# Substitutions in an antibody Fv against YtxJ

The target is the bacterial bacillithiol system redox-active protein YtxJ.

Target sequence (residues cited without a prefix): MNKLQSVEDLAEALHESIERPILLFKHSLTCPISTRALNELQSYLEHADSRISYKLITVQTARGVSDEAASKLRLTHQSPQAILVRNGREVWSASHFDITASALAEAIRRAVG

Starting Fv (heavy chain H: and light chain L:, each numbered sequentially): VH: QVQLQESGPGLVAPSQSLSITCTVSGFSLTSYSVNWVRQPPGKGLEWLGMIVYFGDKVYNSALKSRLSISKDNSKSQVFLKMNSLHTDDTARYYCARSSQYGMDYWGQGTTVTVSS VL: DIVLTQSPASLSASVGETVTITCRASGNIDKQLAWYQQKQGKSPQLLVYYASFLADGVPSRFSGSGSGTQYSLKINSLQPDDFGSYYCQHSYETITFGGGTKLEIK

The predicted pose of the binder on its target:
């Protein structure tokens, strides 16, 4: 999973989403619910679909990136938050307890199928 | 069994540095984050900072300039260093594991006294 | 940083009574609040996470509630083993503990 550490990294990821879908995951280092959601994502990644790219935004170390993602995608910031992006636009998102391995698998399958 | 054990110097002079080691067992430092929390005598809990399972660190903003947290995953050890000690740094120092539920396991703590 | 203000700072109650401890945040913490119990001379123990979920092994007479900036811990049918100090703690972007509430049994 690739960390986005600058607004330039985010711009590259959004551009990549024209060619292949990307999953952005917003993680808070201090939030237990975000830790739970990251564990769900890691469980999904055991059998990750290789046709999409997986990107991490850590709120504490990349606040500017997190804010820019919310602005560019016109999506209220949440942490944890999973966002599936195609053509620079959000096509699916989930927050908090809605982030499960099964929800990720279903959303990704639809985006590549 | 999940366990955390703090080991520190006991007595330290003002202006010196504090080093405390948290030795953990029953879980991997690559799977869980560890927090440092202190409690001055008769006072409340104060969070100092944490080291996340994949290595990132977050510090209490008021103390950040004096703190350094690190770990050795292979030795199951987490380290706290605090510079420029004052007598107000006298406290019981805890390490605590974070899980998806919060700080679910704590060490017994080690008392550090800062005095001439 | 977001400050947590607990009230009351101390209280006394009889066995069997119901008590409520409050925790006010200086800004919205989105239910990212936990409660800890610390018995005299012991390490803290997690009671409640995400404002209202009970940690494993915690009796159902404990309950947490709240959202936004206002949170509370309720202890029904107070037992002698419940005396000690109670701390709220938020995890919204950083971590801060409240000042604590000392619960003494009459």
């Amino acid at each position: 999973m690739n960390k986005l550490q600058s607004v330039e990294d985010l711009a590259e990821a959004l551009h990549e989403s024209i060619e292949r879908p990307i999953l952005l995951f917003k993680h808070s280092l201090t939030c237990p619910i975000s830790t739970r959601a990251l564990n769900e994502l890691q469980s999904y990644l055991e059998h990750a679909d290789s046709r999409i790219s997986y990107k991490l935004i850590t709120v504490q170390t990349a606040r500017g990136v997190s804010d820019e993602a919310a602005s560019k995608l016109r999506l209220t910031h949440q942490s944890p938050q999973a966002i599936l992006v195609r053509n620079g636009r959000e096509v699916w998102s989930a927050s908090h307890f809605d982030i499960t391995a099964s929800a990720l698998a279903e959303a990704i399958r639809r985006a590549v199928g | 069994q999940v366990q955390l054990q703090e080991s520190g110097p006991g007595l330290v002079a003002p202006s010196q540095s504090l080093s405390i080691t948290c030795t953990v067992s029953g879980f991997s430092l690559t799977s869980y984050s560890v927090n440092w929390v202190r409690q001055p005598p008769g006072k409340g809990l104060e969070w100092l900072g944490m080291i996340v399972y994949f290595g990132d660190k977050v510090y209490n903003s008021a103390l950040k300039s004096r703190l350094s947290i690190s770990k050795d995953n292979s030795k199951s050890q987490v380290f706290l260093k605090m510079n420029s000690l004052h007598t107000d740094d006298t406290a019981r120092y805890y390490c605590a594991r974070s899980s998806q539920y919060g700080m679910d396991y704590w060490g017994q703590g080690t008392t550090v006294t800062v005095s001439s | 940083d977001i400050v947590l203000t607990q009230s009351p700072a101390s209280l006394s109650a009889s066995v069997g009574e119901t008590v409520t401890i409050t925790c006010r945040a200086s800004g919205n913490i989105d239910k990212q609040l936990a409660w800890y119990q610390q018995k005299q001379g012991k390490s803290p123990q997690l009671l409640v996470y995400y404002a209202s979920f009970l940690a494993d092994g915690v009796p159902s007479r404990f309950s947490g509630s709240g959202s936004g900036t206002q949170y509370s811990l309720k202890i029904n049918s107070l037992q002698p083993d419940d005396f000690g100090s109670y701390y709220c703690q938020h995890s919204y972007e950083t971590i801060t503990f409240g000042g604590g509430t000392k619960l003494e049994i009459k």

All structures here are computed models, and the binding outcomes drawn from them are predictions, not measurements.

## L:F53Y and L:E93P

In the starting design, L:F53 in CDR-L2 rests against target F97, while L:E93 in CDR-L3 makes a backbone hydrogen bond to Q60 and a salt bridge with R63. Replacing them with tyrosine and proline, respectively, is predicted to destabilize the complex. The variant has no reliable pose. Proline removes both the charge and the backbone NH, a plausible cost, but the tyrosine may also contribute.

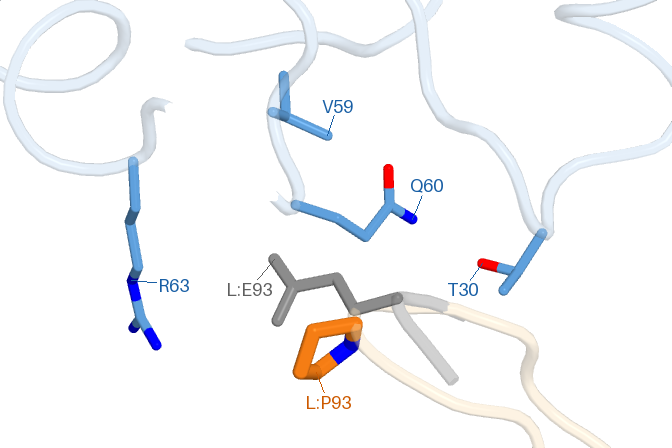
L:E93P with target T30, V59, Q60 and R63, showing the old side chain in gray, the new one in orange and the target residues in blue. Throughout, dashed lines are the polar contacts of just the one model drawn; a bond that most other predictions lack is treated as absent in the text.

## H:V52I

H:V52 in CDR-H2 packs against target L29. Lengthening it to isoleucine is predicted to destabilize the complex, and the binding geometry becomes uncertain. Both side chains are hydrophobic, so there may be too little room for the extra carbon.

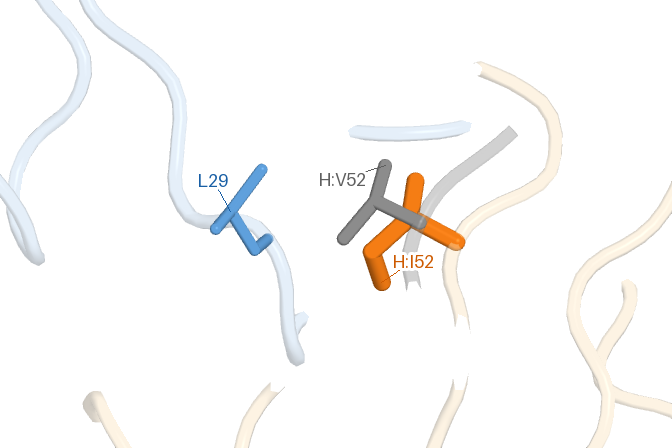
H:V52I beside target L29.

## L:Y92Q

Glutamine replaces L:Y92, a CDR-L3 residue that only grazes target T30. Predicted stability is about the same, and the starting design remains the incumbent. L:Q92 gains backbone hydrogen bonds to S28 and T30, while L:D30 loses its hydrogen bond to H96.

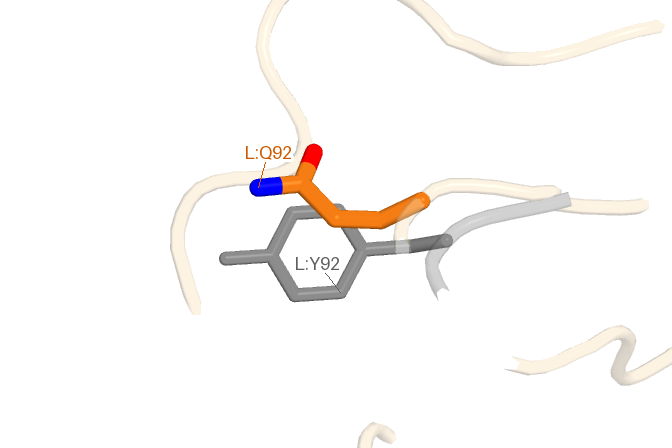
L:Y92Q, with no target residue near enough to draw.

## L:S91L

L:S91 in CDR-L3 sits against target T30 and makes a backbone hydrogen bond to it. Leucine here is predicted to destabilize the complex. Its contacts cannot be assigned with confidence, but it is probably too bulky for the space serine occupies.

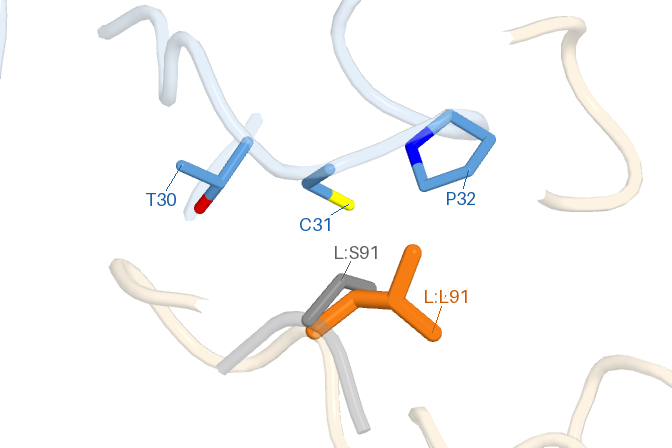
L:S91L with target T30, C31 and P32.

## L:F53L and L:S91T

This variant puts leucine at L:F53, next to target F97, and threonine at L:S91, next to T30. Together the substitutions are predicted to stabilize the complex, and the variant becomes the incumbent. L:L53 still meets F97. L:T91 keeps the backbone hydrogen bond to T30 and now packs against P32, whose nonpolar ring may suit the added methyl group. Neither substitution is tested alone, so the gain belongs to the pair.

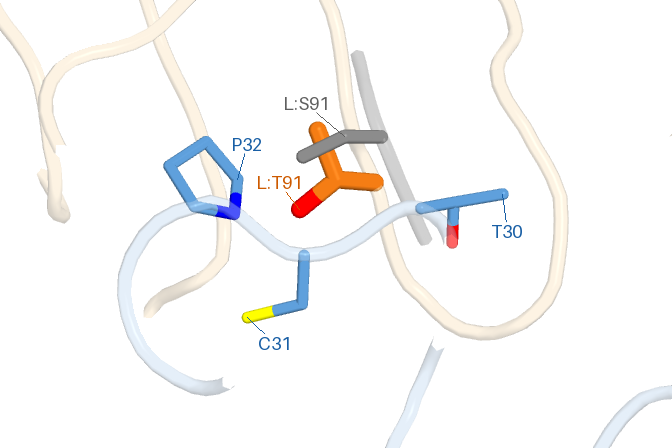
L:S91T with target T30, C31 and P32.

## L:T94G

L:T94 in CDR-L3, in marginal contact with target T30, becomes glycine. The complex is predicted to be about as stable as before, so the incumbent stays. L:G94 forms a backbone hydrogen bond to T30, and neighboring L:E93 trades its backbone bond to Q60 for hydrogen bonds to H77 and S79. Glycine's flexibility may let the loop settle differently.

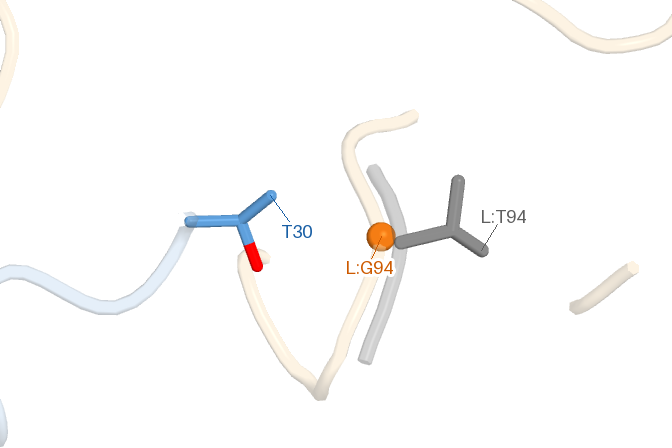
L:T94G beside target T30.

## H:V52T and H:Y101N

Threonine replaces H:V52, which contacts target L29, and asparagine replaces H:Y101 in CDR-H3, which brushes P32. The pair is predicted to destabilize the complex. Both contacts persist, but H:V58 no longer packs against Q60. A hydroxyl beside hydrophobic L29 may be unfavorable, although its effect cannot be separated from that of the asparagine.

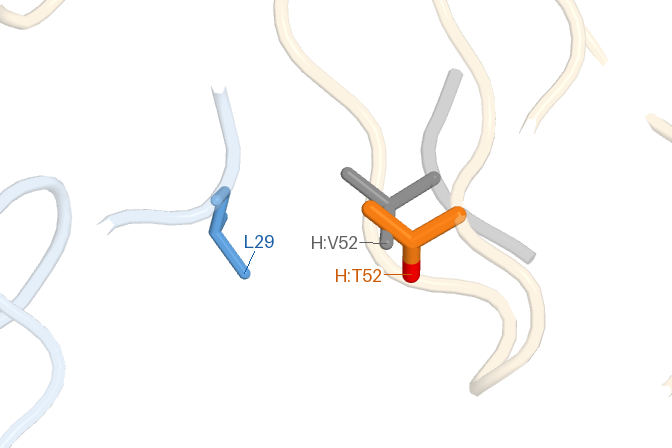
H:V52T beside target L29.

## L:E93R

In the incumbent, L:E93 lies against target V59, makes a backbone hydrogen bond to Q60 and pairs with R63. Switching it to arginine is predicted to destabilize the complex. No dependable pose emerges, but the charge reversal likely turns attraction to R63 into repulsion.

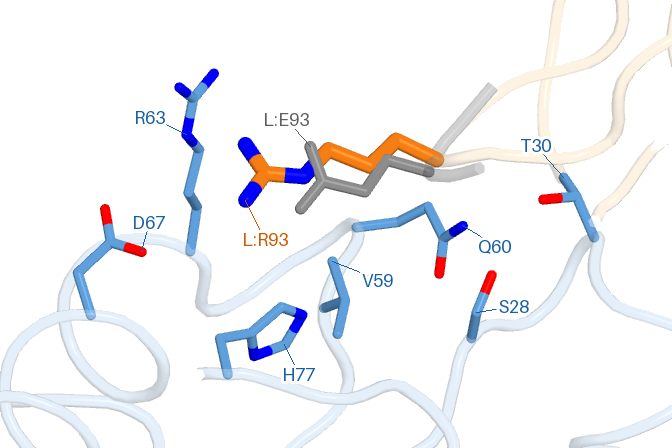
L:E93R among target residues including V59, Q60, R63 and H77.

## H:S99Y

H:S99 in CDR-H3 lightly touches target P32. A tyrosine in its place is predicted to destabilize the complex severely, and the Fv cannot be placed reliably. The ring may crowd the interface or distort the loop itself.

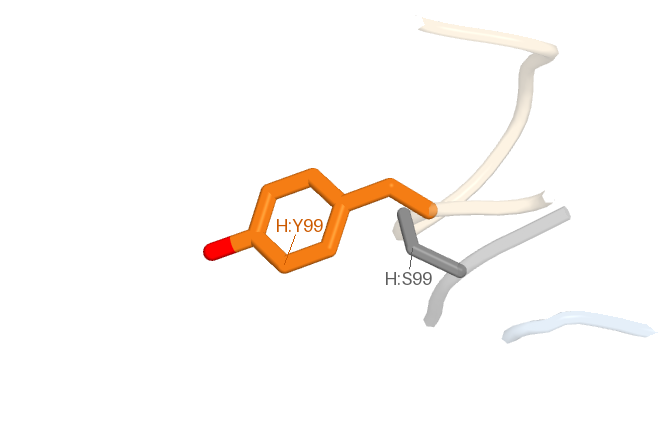
H:S99Y, with no target residue close enough to show.

## H:G102W

Tryptophan replaces H:G102, another CDR-H3 residue that just reaches target P32. Strong destabilization is predicted, again without a trustworthy pose. The loop probably needs either the small size of glycine or its backbone freedom.

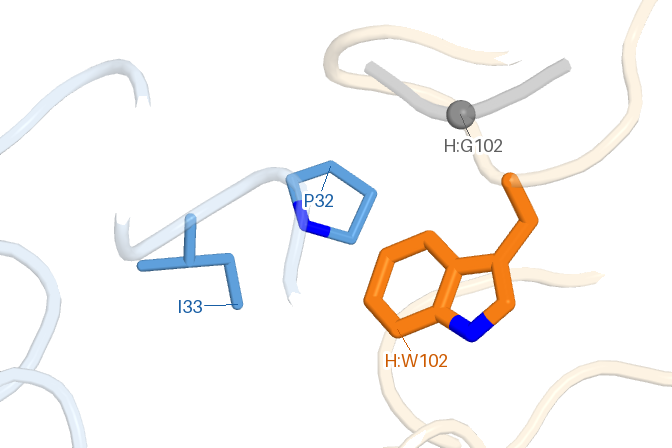
H:G102W with target P32 and I33.

## L:D30S and L:I95P

L:D30 in CDR-L1 hydrogen-bonds to target H96, and L:I95 in CDR-L3 packs against T30. Changing them to serine and proline, respectively, is predicted to destabilize the complex greatly. The new contacts are uncertain. Proline could strain CDR-L3, but this variant alone cannot show which substitution is responsible.

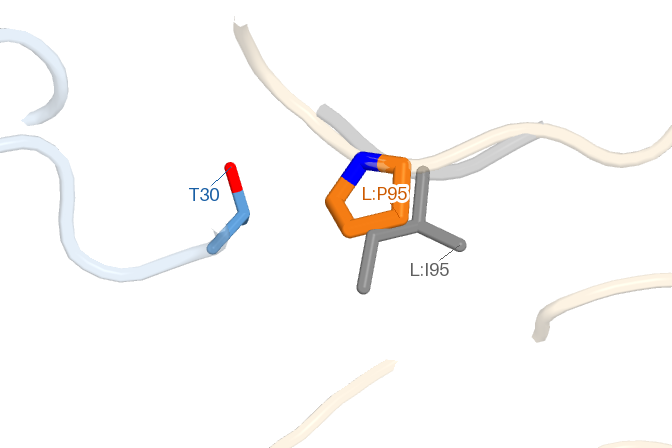
L:I95P near target T30, with the variant laid onto the earlier design's pose.

## H:M50V and L:Q32H

H:M50 in CDR-H2 lies across target L29 and T30, while L:Q32 in CDR-L1 contacts C31 and hydrogen-bonds to the S79 backbone. Introducing valine and histidine at these respective positions is predicted to destabilize the complex, leaving the pose unresolved. Valine may lack the reach of methionine, or the rigid histidine ring may miss the bond that glutamine makes.

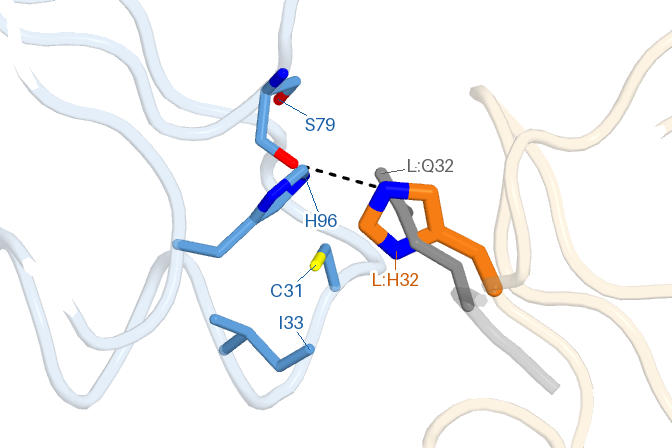
L:Q32H with target C31, I33, S79 and H96.

## L:D30P

Proline replaces L:D30, the hydrogen-bond partner of target H96. Predicted stability is essentially unchanged, and the incumbent is kept. L:P30 makes no consistent contact with the target, which suggests that the bond to H96 is dispensable.

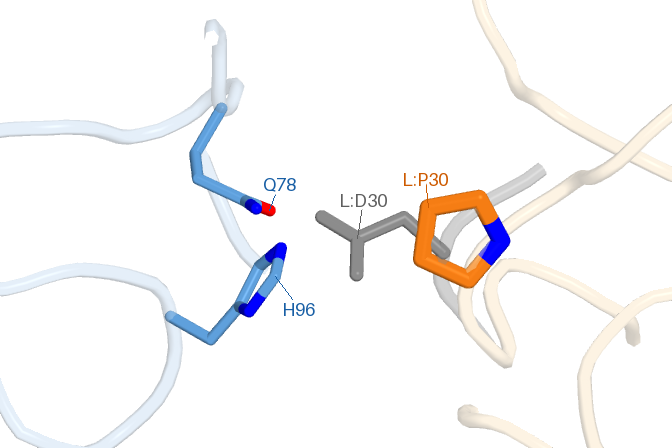
L:D30P with target Q78 and H96.

## H:Y101T

H:Y101, at the edge of contact with target P32, becomes threonine. This is predicted to stabilize the complex substantially, and it joins L:F53L and L:S91T in the incumbent. H:T101 still only skims P32, but H:Y53 in CDR-H2 now packs against T35. The benefit may be indirect, with the smaller residue letting the heavy-chain loops sit better. Size may not be the whole explanation, since asparagine here, paired with H:V52T, fares worse than tyrosine.

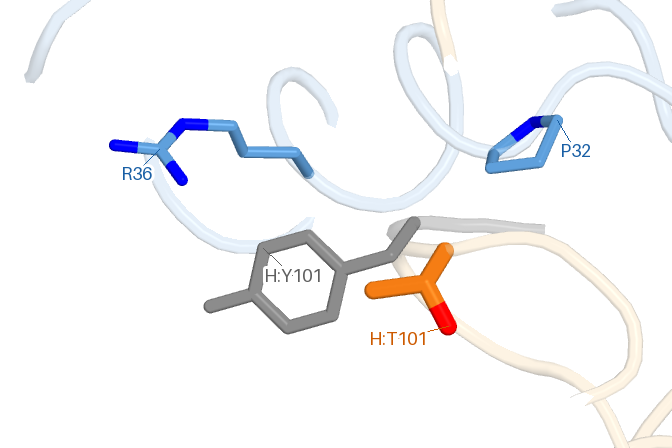
H:Y101T with target P32 and R36.

## L:T94G on the H:Y101T background

Glycine again replaces L:T94, which still scarcely meets target T30. This time the substitution is predicted to stabilize the complex, and it is carried forward. As before, L:G94 gains a backbone hydrogen bond to T30, and L:E93 exchanges Q60 for H77 and S79. These matching changes do not explain the different outcome, though the benefit appears to depend on H:Y101T.

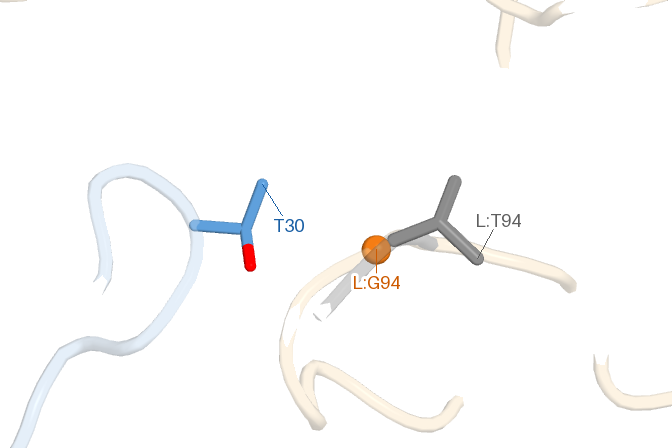
L:T94G next to target T30.

## L:I95P

L:I95, which rests on target T30, now becomes proline with no accompanying substitution. The prediction is a large destabilization of the complex. L:P95 still contacts T30, but L:G94 loses its backbone hydrogen bond to that residue. Proline probably restricts the loop's conformation, which could also account for the earlier result alongside L:D30S.

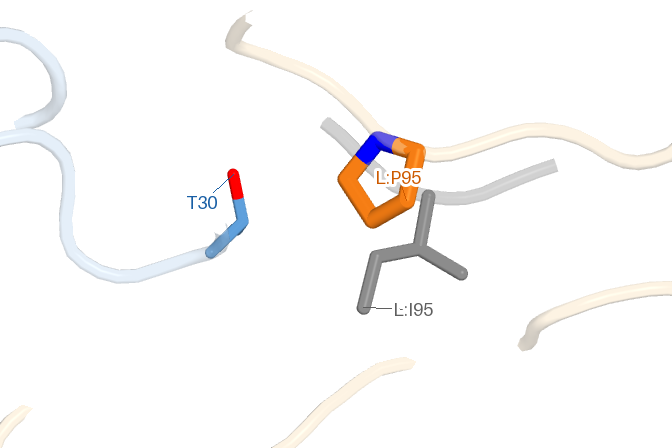
L:I95P beside target T30.

## L:Y92S

Serine replaces L:Y92, which makes glancing contact with target T30 and H77. The substitution is predicted to destabilize the complex sharply. L:S92 gains backbone hydrogen bonds to S28 and T30, and L:D30 loses its bond to H96. The neutral L:Y92Q variant shows the same changes, so they do not explain the loss. Serine may be too small to support the loop, or the newer background may be less tolerant.

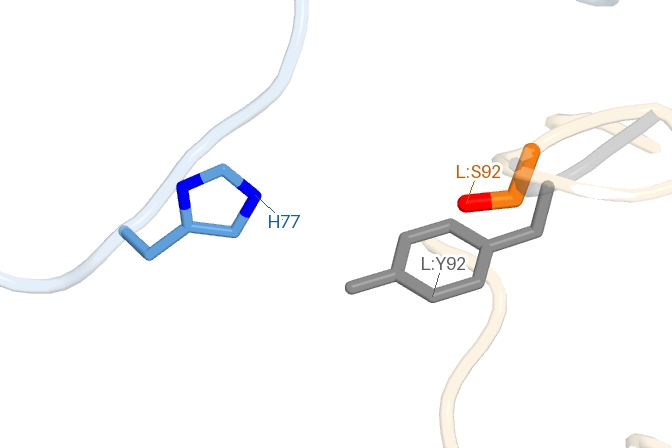
L:Y92S beside target H77.

## H:Y101T, L:F53L, L:S91T and L:T94G together

The best design overall carries these four substitutions. Together they are predicted to stabilize the complex greatly relative to the start, and the interface is modeled with confidence.

Final Fv: VH: QVQLQESGPGLVAPSQSLSITCTVSGFSLTSYSVNWVRQPPGKGLEWLGMIVYFGDKVYNSALKSRLSISKDNSKSQVFLKMNSLHTDDTARYYCARSSQTGMDYWGQGTTVTVSS VL: DIVLTQSPASLSASVGETVTITCRASGNIDKQLAWYQQKQGKSPQLLVYYASLLADGVPSRFSGSGSGTQYSLKINSLQPDDFGSYYCQHTYEGITFGGGTKLEIK

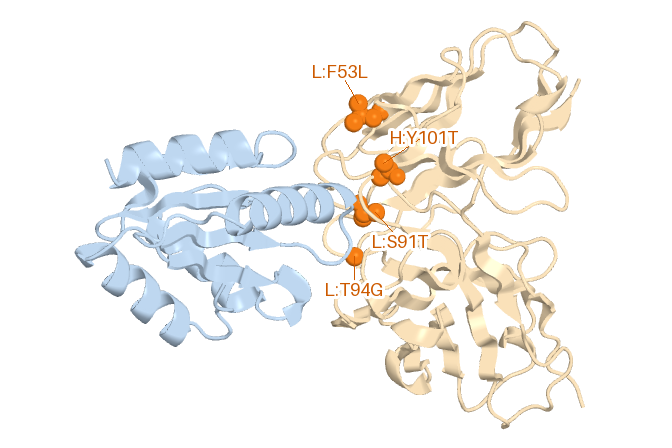
The whole final complex, with the target in pale blue, the binder in pale orange and the side chains that differ from the start as orange spheres.

## What YtxJ wants from a binder

The predictions favor a close, largely nonpolar fit around target L29 to I33. H:V52, H:F54, H:D56 and H:V58 surround L29, while H:M50, H:V58 and L:I95 cover T30. Small CDR-L3 residues, L:T91 and L:G94, supply backbone hydrogen bonds to T30, and L:T91 also meets P32. Near P32, CDR-H3 does best with compact H:S99, H:T101 and H:G102, with H:Q100 lying against R36.

Around this center, the models favor aromatic L:Y50 against I33, H96 and F97, and a hydrophobic residue such as L:L53 against F97. Polar contacts come from L:Q32, which bonds to the S79 backbone, and acidic L:E93, which engages R63, H77 and S79. The bond from L:D30 to H96 appears optional.

The predictions disfavor bulky residues at H:99, H:102 and L:91, and even a modest enlargement of H:V52. They also argue against a positive charge at L:93, proline at L:95 and serine at L:92.